The target is an Hsp20/alpha crystallin family protein from Halobacteriales.

Target sequence: MTIREIGRSVGSAVLQRVGRAASKVQESKPLPVDLLESDDAYLVVFDAPGATGSDVQVRYAEGAVHVRIDRFRDYYEGFEMLFPGRGLSLDGKADLPTDAVVDANEASATLTEHGTLRVRVPKRAEEKGESDSVSAEA

Starting nanobody, numbered sequentially along the chain: QGQLVESGGGLVQPGGSLRLSCADAGDTFSDYDIAWYRQAPGKERELVARISDFNLKLYADFVKGRFTISRDNAKSTLYLQMNSLKPEDTAMYYCARENWNRLGDTYWGQGTRVTVSA

Predicted structure:
């Protein structure tokens, strides 16, 4: 449903209810994600629209990268909200390949200025067939 | 609720290094996301780095590989190794304890001052 279709015939109370429904639809969909692989790491890239670093939490658990974004609407002086259609609580998940052997303790992420979240998950040395000694579980 | 106590701030020349520490007196240190934030005069507080309860590290883009966050759960201590410091890194640096599933329950330390000047 678009704002154009609503704006032709509707009072503000109905627009607000439809906007809240649209925001919930967005919140129910996972963030778009790419999964990439190099010789020594997996790279997971999420869309992170309209988020600052304080809005974003990231963790690695159960073979997957998990992302949560809890963002807020800015206040715009002199404007009235007619259609609150943007989702505020957004989630993402990326399962690594089932045969992945990773060093989860060395995983790191960067939130770019352009609203992408890059999560690097290094492979463990034993995945390369190295002679390293016993390694601890992640 | 335990206290967060930051230390390691000071005056340093550009290109220098500092290591910040944050001691958490609470007995649930490993159950939280723990973060470093900074606030320069006249600016809003901004995330520098966060480490999850599963040790995943999130860095702000301006860090550009210069800082490394780590934690020692046995000592309940969070660290920020800051290298290649620049004048724009001058700020109050705060330790914060954050919950994955609850917004607004951030617990802040009092901060440690970092000054980078020639």
């Amino acid at each position: 449903m678009t704002i154009r279709e609503i704006g032709r015939s509707v009072g503000s109370a109905v627009l607000q209810r439809v906007g809240r429904a649209a925001s919930k639809v967005q919140e129910s969909k996972p963030l778009p994600v790419d999964l990439l692989e190099s010789d020594d790491a997996y790279l997971v890239v999420f869309d992170a629209p309209g988020a600052t670093g304080s809005d974003v939490q990231v963790r690695y658990a159960e073979g997957a990268v998990h992302v949560r974004i809890d963002r807020f609407r800015d206040y715009y002086e002199g404007f009235e909200m007619l259609f609150p259609g943007r989702g505020l609580s957004l989630d993402g998940k990326a399962d690594l390949p089932t045969d992945a052997v990773v060093d989860a303790n060395e995983a790191s992420a960067t939130l770019t200025e352009h609203g992408t979240l890059r999560v690097r998950v290094p492979k463990r040395a034993e995945e390369k067939g190295e002679s390293d000694s016993v390694s601890a579980e992640a | 609720q335990g206290q967060l106590v930051e230390s390691g701030g000071g005056l340093v020349q550009p290109g220098g290094s500092l290591r910040l520490s944050c001691a958490d007196a609470g007995d649930t240190f490993s159950d939280y996301d723990i973060a470093w934030y900074r606030q320069a005069p006249g600016k809003e507080r901004e995330l520098v780095a966060r480490i999850s309860d599963f040790n995943l590290k999130l860095y702000a883009d301006f860090v550009k590989g210069r800082f490394t966050i780590s934690r020692d759960n046995a000592k309940s201590t969070l660290y920020l190794q800051m290298n290649s410091l620049k004048p724009e890194d001058t700020a109050m640096y705060y330790c914060a304890r954050e919950n994955w599933n609850r917004l607004g329950d951030t617990y802040w330390g009092q901060g440690t001052r970092v000054t980078v000047s020639a």

All structures and binding effects described here were computed rather than measured.

## Candidate 1: Asp33Asn and Asp53Thr

For Asp33Asn with Asp53Thr, the predicted verdict on binding was strongly unfavorable against the starting design, which remained the reference. In that design, binder Asp33 in CDR1 hydrogen-bonded to target Gln57, and binder Asp53 in CDR2 formed a salt bridge with target Arg59. With both carboxylates gone, the nanobody could not be placed reliably on the target. Losing those polar interactions is a plausible cause, but the cost could not be divided between the changes.

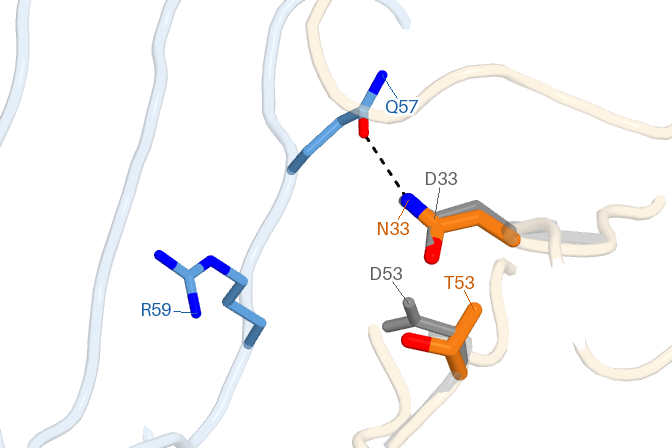
Asp33Asn and Asp53Thr beside target Gln57 and Arg59, with old side chains in gray, new ones in orange and target residues in blue. The close-ups each come from a single predicted structure, whose polar contacts are dashed; the description keeps to bonds found in a majority of the models.

## Candidate 2: Trp100Asp

Trp100Asp was predicted to disfavor complex formation heavily, and it was dropped. In the reference, this CDR3 tryptophan lay across two target strands, touching Gln57, Val58 and Arg59 on one and His66, Val67 and Arg68 on the other. The aspartate variant gave no trustworthy binding geometry. An acid might look attractive near those arginines, but the result suggests that the patch needs the broad, flat surface of the indole, which a short charged group cannot supply.

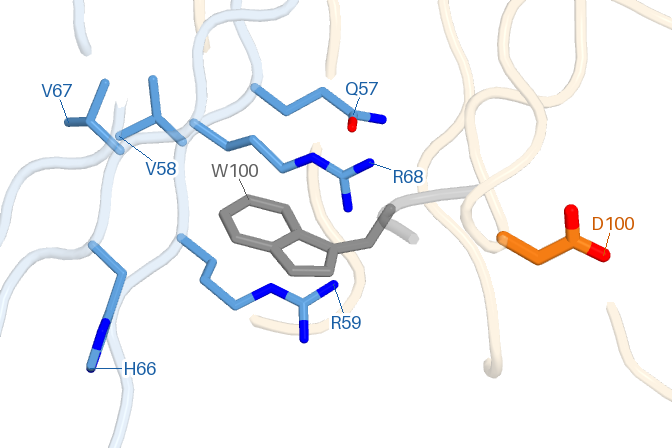
Trp100Asp laid onto the earlier design's pose, with target Gln57 to Arg59 and His66 to Arg68.

## Candidate 3: Phe54Ser

With Phe54Ser applied, binding was expected to strengthen greatly, and this candidate became the reference. The CDR2 phenylalanine had rested against target Arg59 and Ala61, whereas the serine hydrogen-bonded to the backbone of target Tyr60. A small hydroxyl-bearing side chain probably suits this spot because it can satisfy an exposed main-chain group, as a phenyl ring cannot. The gain came even though binder Leu103 lost its contact with target Asp70.

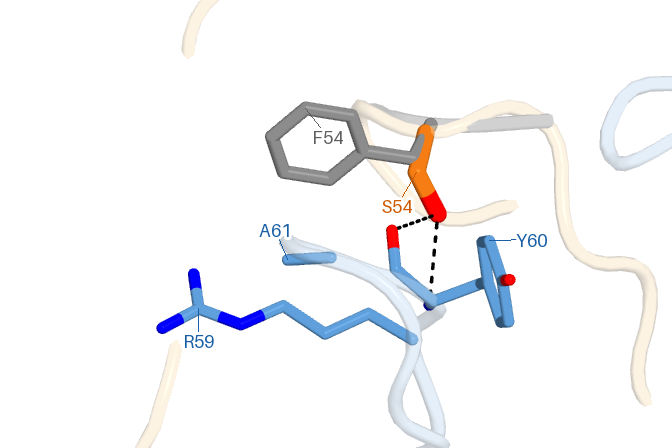
Phe54Ser with target Arg59, Tyr60 and Ala61.

## Candidate 4: Arg50Lys and Leu58Tyr

Binding was modelled for Arg50Lys with Leu58Tyr, which hurt it badly, so neither CDR2 change was kept. The lysine preserved the arginine's hydrogen bonds to the backbone of target Gly53 and Val56. Binder Leu58 had nestled against target Val56, Ala109 and Thr110, while the tyrosine met Gly53, Ala109 and Leu111.

Next door, binder Tyr59 lost its main-chain hydrogen bond to target Ala109, so the larger ring may have disturbed the backbone pairing, though the lysine could also have contributed. Binder Ser54 gained packing against target Tyr60, and binder Asp61 no longer sat near the like charge of target Glu113, but these shifts evidently did not compensate.

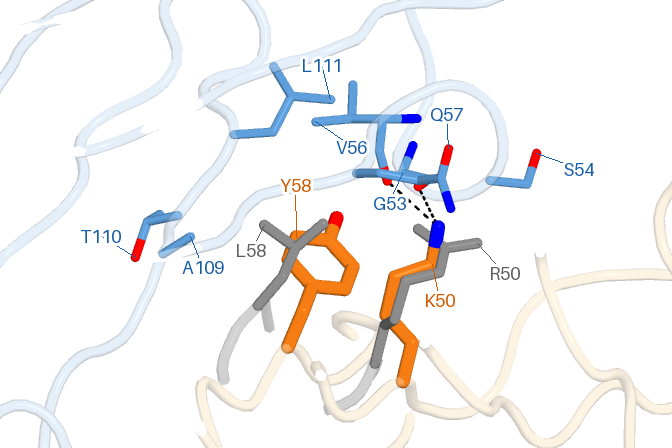
Arg50Lys and Leu58Tyr among target Gly53, Val56 and Ala109 to Leu111.

## Candidate 5: Ser54Leu and Asn55Ile

Looking at Ser54Leu and Asn55Ile together, the computed verdict was very unfavorable, and the reference stood. Binder Ser54 had hydrogen-bonded to the backbone of target Tyr60, and binder Asn55 to that of Asn105 in a target loop, against which it also packed. Leucine and isoleucine have no side-chain groups capable of such bonds. That may explain the result, but the modelled complex was too uncertain to show new contacts.

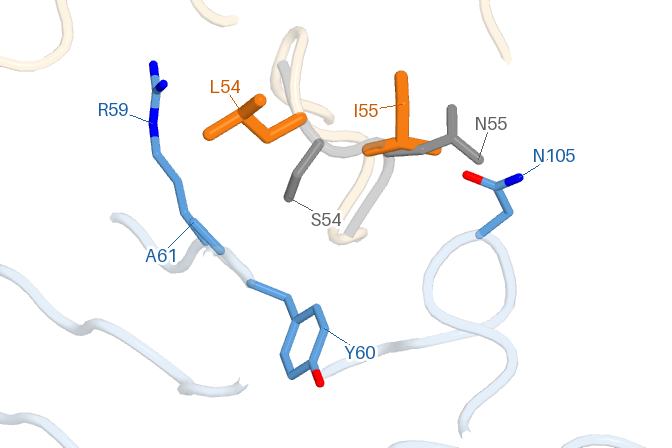
Ser54Leu and Asn55Ile near target Arg59, Tyr60, Ala61 and Asn105.

## Candidate 6: Asn101Lys and Gly104Arg

Asn101Lys with Gly104Arg was predicted to favor complex formation, and both CDR3 changes entered the reference. Binder Asn101 had hydrogen-bonded to target Arg68 and packed against it, with a backbone hydrogen bond to target Gln57. The lysine gave up the bond to Arg68, kept the other contacts and added a salt bridge to target Asp91.

That bridge plausibly outweighed the cost of bringing a positive charge close to Arg68. Binder position 104 made no consistent contact as either glycine or arginine, although this pairing could not exclude a contribution from it.

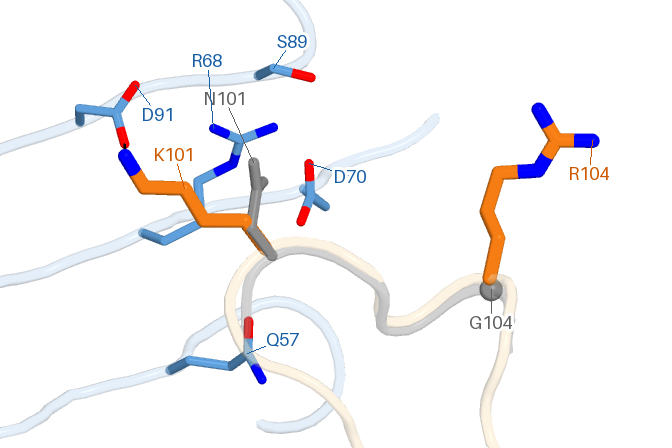
Asn101Lys and Gly104Arg with target Gln57, Arg68, Asp70, Ser89 and Asp91.

## Candidate 7: Asn99Asp and Lys101Asn

When Asn99Asp and Lys101Asn were applied, predicted binding weakened, and the pair was set aside. In CDR3, Asn99 had made a backbone hydrogen bond to target Gln57, which the aspartate only grazed. Binder Asn101 lacked the lysine's links to target Gln57 and Asp91 and hardly reached Arg68.

The rest of the loop adjusted too: binder Trp100 and Arg102 gained contacts with target Arg68, while binder Leu103 came away from target Asp55 and Gln57. The missing salt bridge probably mattered, but its effect was confounded with that of the new acid.

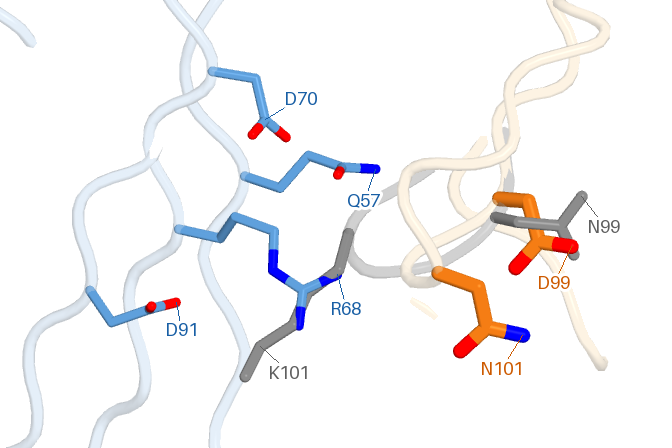
Asn99Asp and Lys101Asn beside target Gln57, Arg68, Asp70 and Asp91.

## Candidate 8: Lys101Met

Binding was computed for Lys101Met, which hurt it, so the lysine stayed. Methionine retained the backbone hydrogen bond to target Gln57 and the packing against target Arg68, and it removed the like-charge encounter with that arginine. It could not, however, form the salt bridge to target Asp91. This clean comparison suggests that the lysine's charge was worth more than the repulsion it incurred.

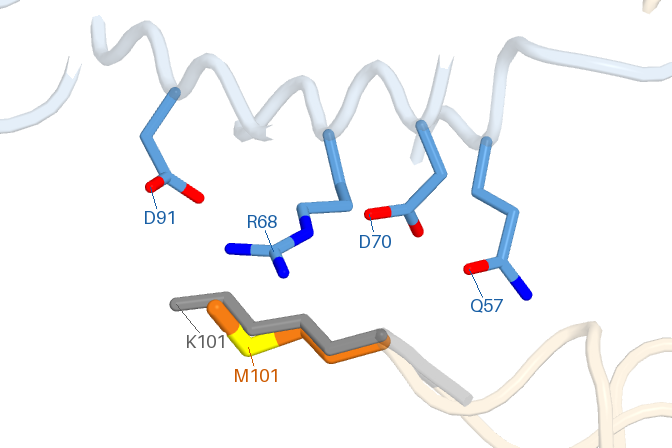
Lys101Met with target Gln57, Arg68, Asp70 and Asp91.

## Candidate 9: Lys101Tyr

For Lys101Tyr, the predicted binding verdict was unfavorable, leaving the reference unchanged. The tyrosine merely brushed target Arg68 and had neither the backbone bond to Gln57 nor the bridge to Asp91. Aromatic rings can stack well on arginine, but that did not happen here. A flexible chain with a positive tip seemed the better match.

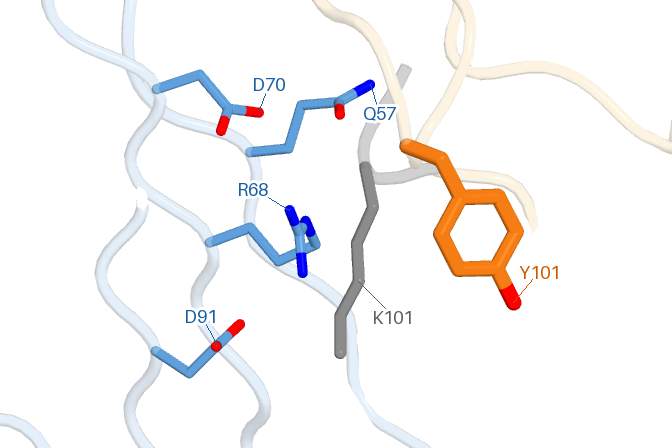
Lys101Tyr near target Gln57, Arg68, Asp70 and Asp91.

## Candidate 10: Glu98Asn

Glu98Asn favored complex formation in the prediction and was carried into the reference. This CDR3 residue made only glancing contact with target Gln57 both before and after, so the contacts do not explain the gain. Removing a negative charge might have altered the loop's conformation or electrostatics, but that is conjecture.

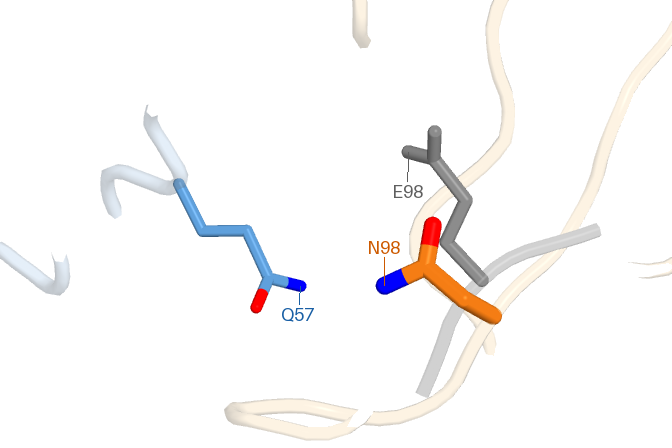
Glu98Asn beside target Gln57.

## Candidate 11: Lys57Phe and Lys101Phe

With Lys57Phe and Lys101Phe in place, binding was expected to weaken sharply, and neither was retained. Binder Lys57 in CDR2 had hydrogen-bonded to the backbone of target Asn105 and paired its main chain with target Ala107 and Ala109. Binder Lys101 had supplied the bridge to target Asp91, which phenylalanine cannot make. No dependable arrangement of the complex emerged. Since other replacements of Lys101 were already costly, the role of the side chain at 57 remained unresolved.

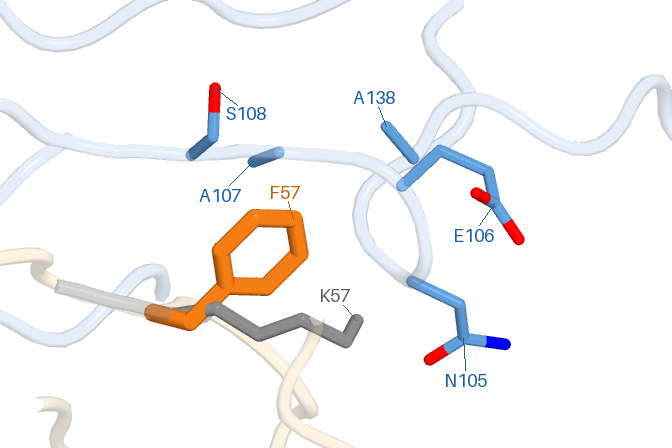
Lys57Phe with target Asn105, Glu106, Ala107 and Ser108.

## Candidate 12: Arg50Ser

Binding was modelled for Arg50Ser, which hurt it severely, and the reference kept its arginine. That long CDR2 side chain had reached the backbone of target Gly53 and Val56, whereas serine made no lasting contact, presumably because it was too short. Binder Lys101 also lost its contacts with target Gln57 and Arg68. A salt bridge between binder Asp53 and target Arg59, absent from the reference by this stage, returned without rescuing the candidate.

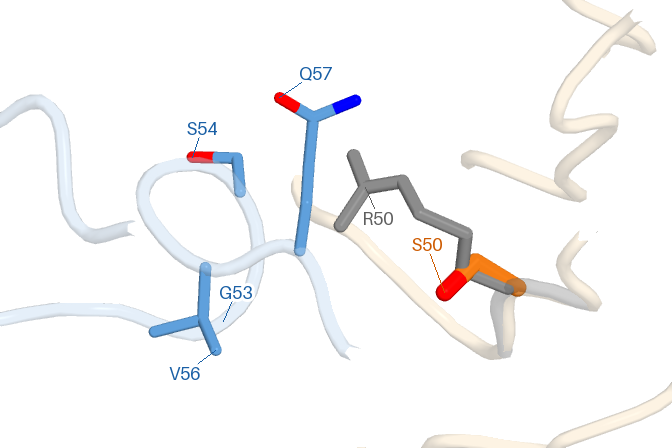
Arg50Ser with target Gly53, Ser54, Val56 and Gln57.

## Candidate 13: Ser54Arg and Leu58Tyr

Taking Ser54Arg with Leu58Tyr, the computed verdict was strongly unfavorable, and both were discarded. They replaced the small binder residue that bonded to target Tyr60 and the leucine that fitted against target Val56, Ala109 and Thr110. The nanobody's position became too uncertain to assign contacts. Excess bulk at either site would fit the earlier results, though Leu58Tyr was never examined alone.

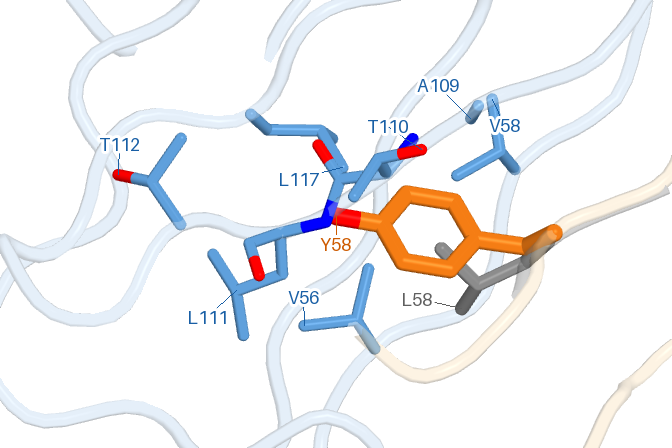
Leu58Tyr laid onto the earlier design's pose, with target Val56, Val58, Ala109 to Thr112 and Leu117.

## Candidate 14: Ser52Arg

Ser52Arg was predicted to disfavor complex formation by a wide margin and was not adopted. In the reference, this CDR2 serine sat against target Arg59. Arginine would put a much larger side chain and a like charge at that spot. Crowding and repulsion are both reasonable explanations, but there was no reliable model of the complex in which to check them.

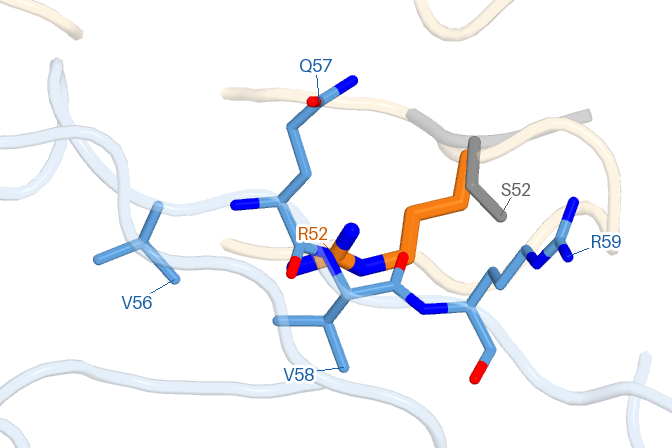
Ser52Arg laid onto the earlier design's pose, with target Val56 to Arg59.

## Candidate 15: Ser52Asn

When Ser52Asn was applied, predicted binding weakened greatly, so the serine remained. Asparagine still packed against target Arg59 and added a hydrogen bond to the backbone of target Val58. Binder Asp53 regained its bridge to Arg59, and binder Asp61 picked up contacts with target Thr112 and Glu113.

In exchange, binder Asp33 and Asn99 lost their hydrogen bonds to target Gln57, and binder Ser54 lost its packing against target Tyr60. Even a modest, uncharged enlargement apparently unsettled the surrounding interface, which points to size as a problem shared with arginine.

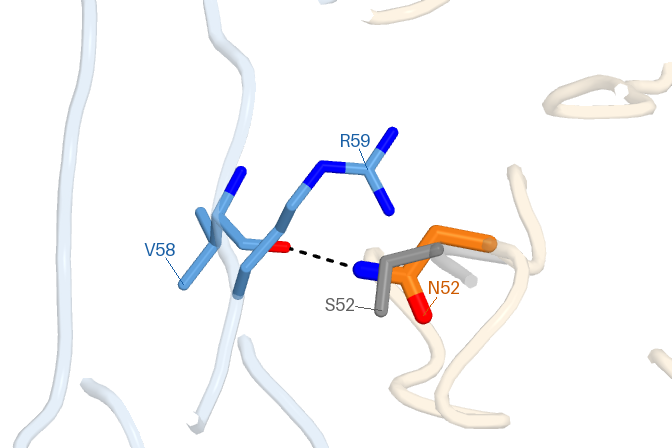
Ser52Asn beside target Val58 and Arg59.

## The resulting design and the target's preferences

Candidate 10 was the best of the series. It carried Phe54Ser, Glu98Asn, Asn101Lys and Gly104Arg, ranked far above the start in predicted binding, and had a confidently modelled interface.

Final sequence: QGQLVESGGGLVQPGGSLRLSCADAGDTFSDYDIAWYRQAPGKERELVARISDSNLKLYADFVKGRFTISRDNAKSTLYLQMNSLKPEDTAMYYCARNNWKRLRDTYWGQGTRVTVSA

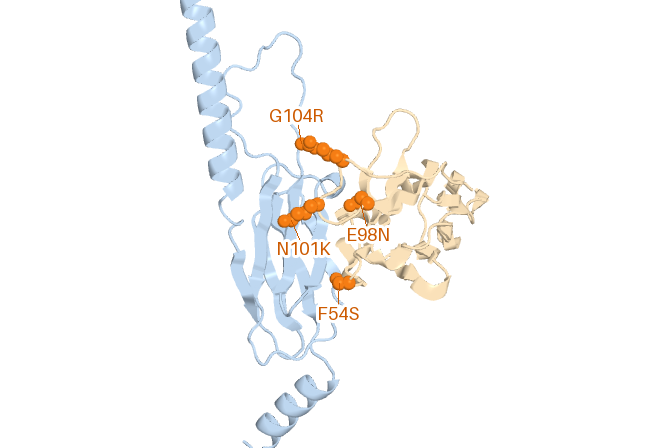
The whole final complex, with the target in pale blue, the binder in pale orange and the side chains that differ from the start as orange spheres.

The predictions favor a CDR2 that engages the target's backbone. Binder Lys57 and Tyr59 paired main chain to main chain along target Ala107 to Ala109, while Leu56 and Leu58 supplied aliphatic packing. Around them, the preferred binder residues were a long hydrogen-bond donor, arginine, at 50, small serines at 52 and 54, and a polar asparagine at 55.

In CDR3, they favor the broad ring of Trp100 across the target strands and a lysine at 101 within reach of target Asp91. Asparagine was preferred to glutamate at 98 for reasons that remain unclear, and binder Asp33 and Asn99 held target Gln57.

They argue against enlarging binder residue 52 or 54, shortening Arg50 to serine, exchanging Trp100 for a small acid, or removing the charge at 101. Tyrosine at 58, isoleucine at 55 and loss of the acids at 33 and 53 also warrant caution, although that evidence came only from paired changes.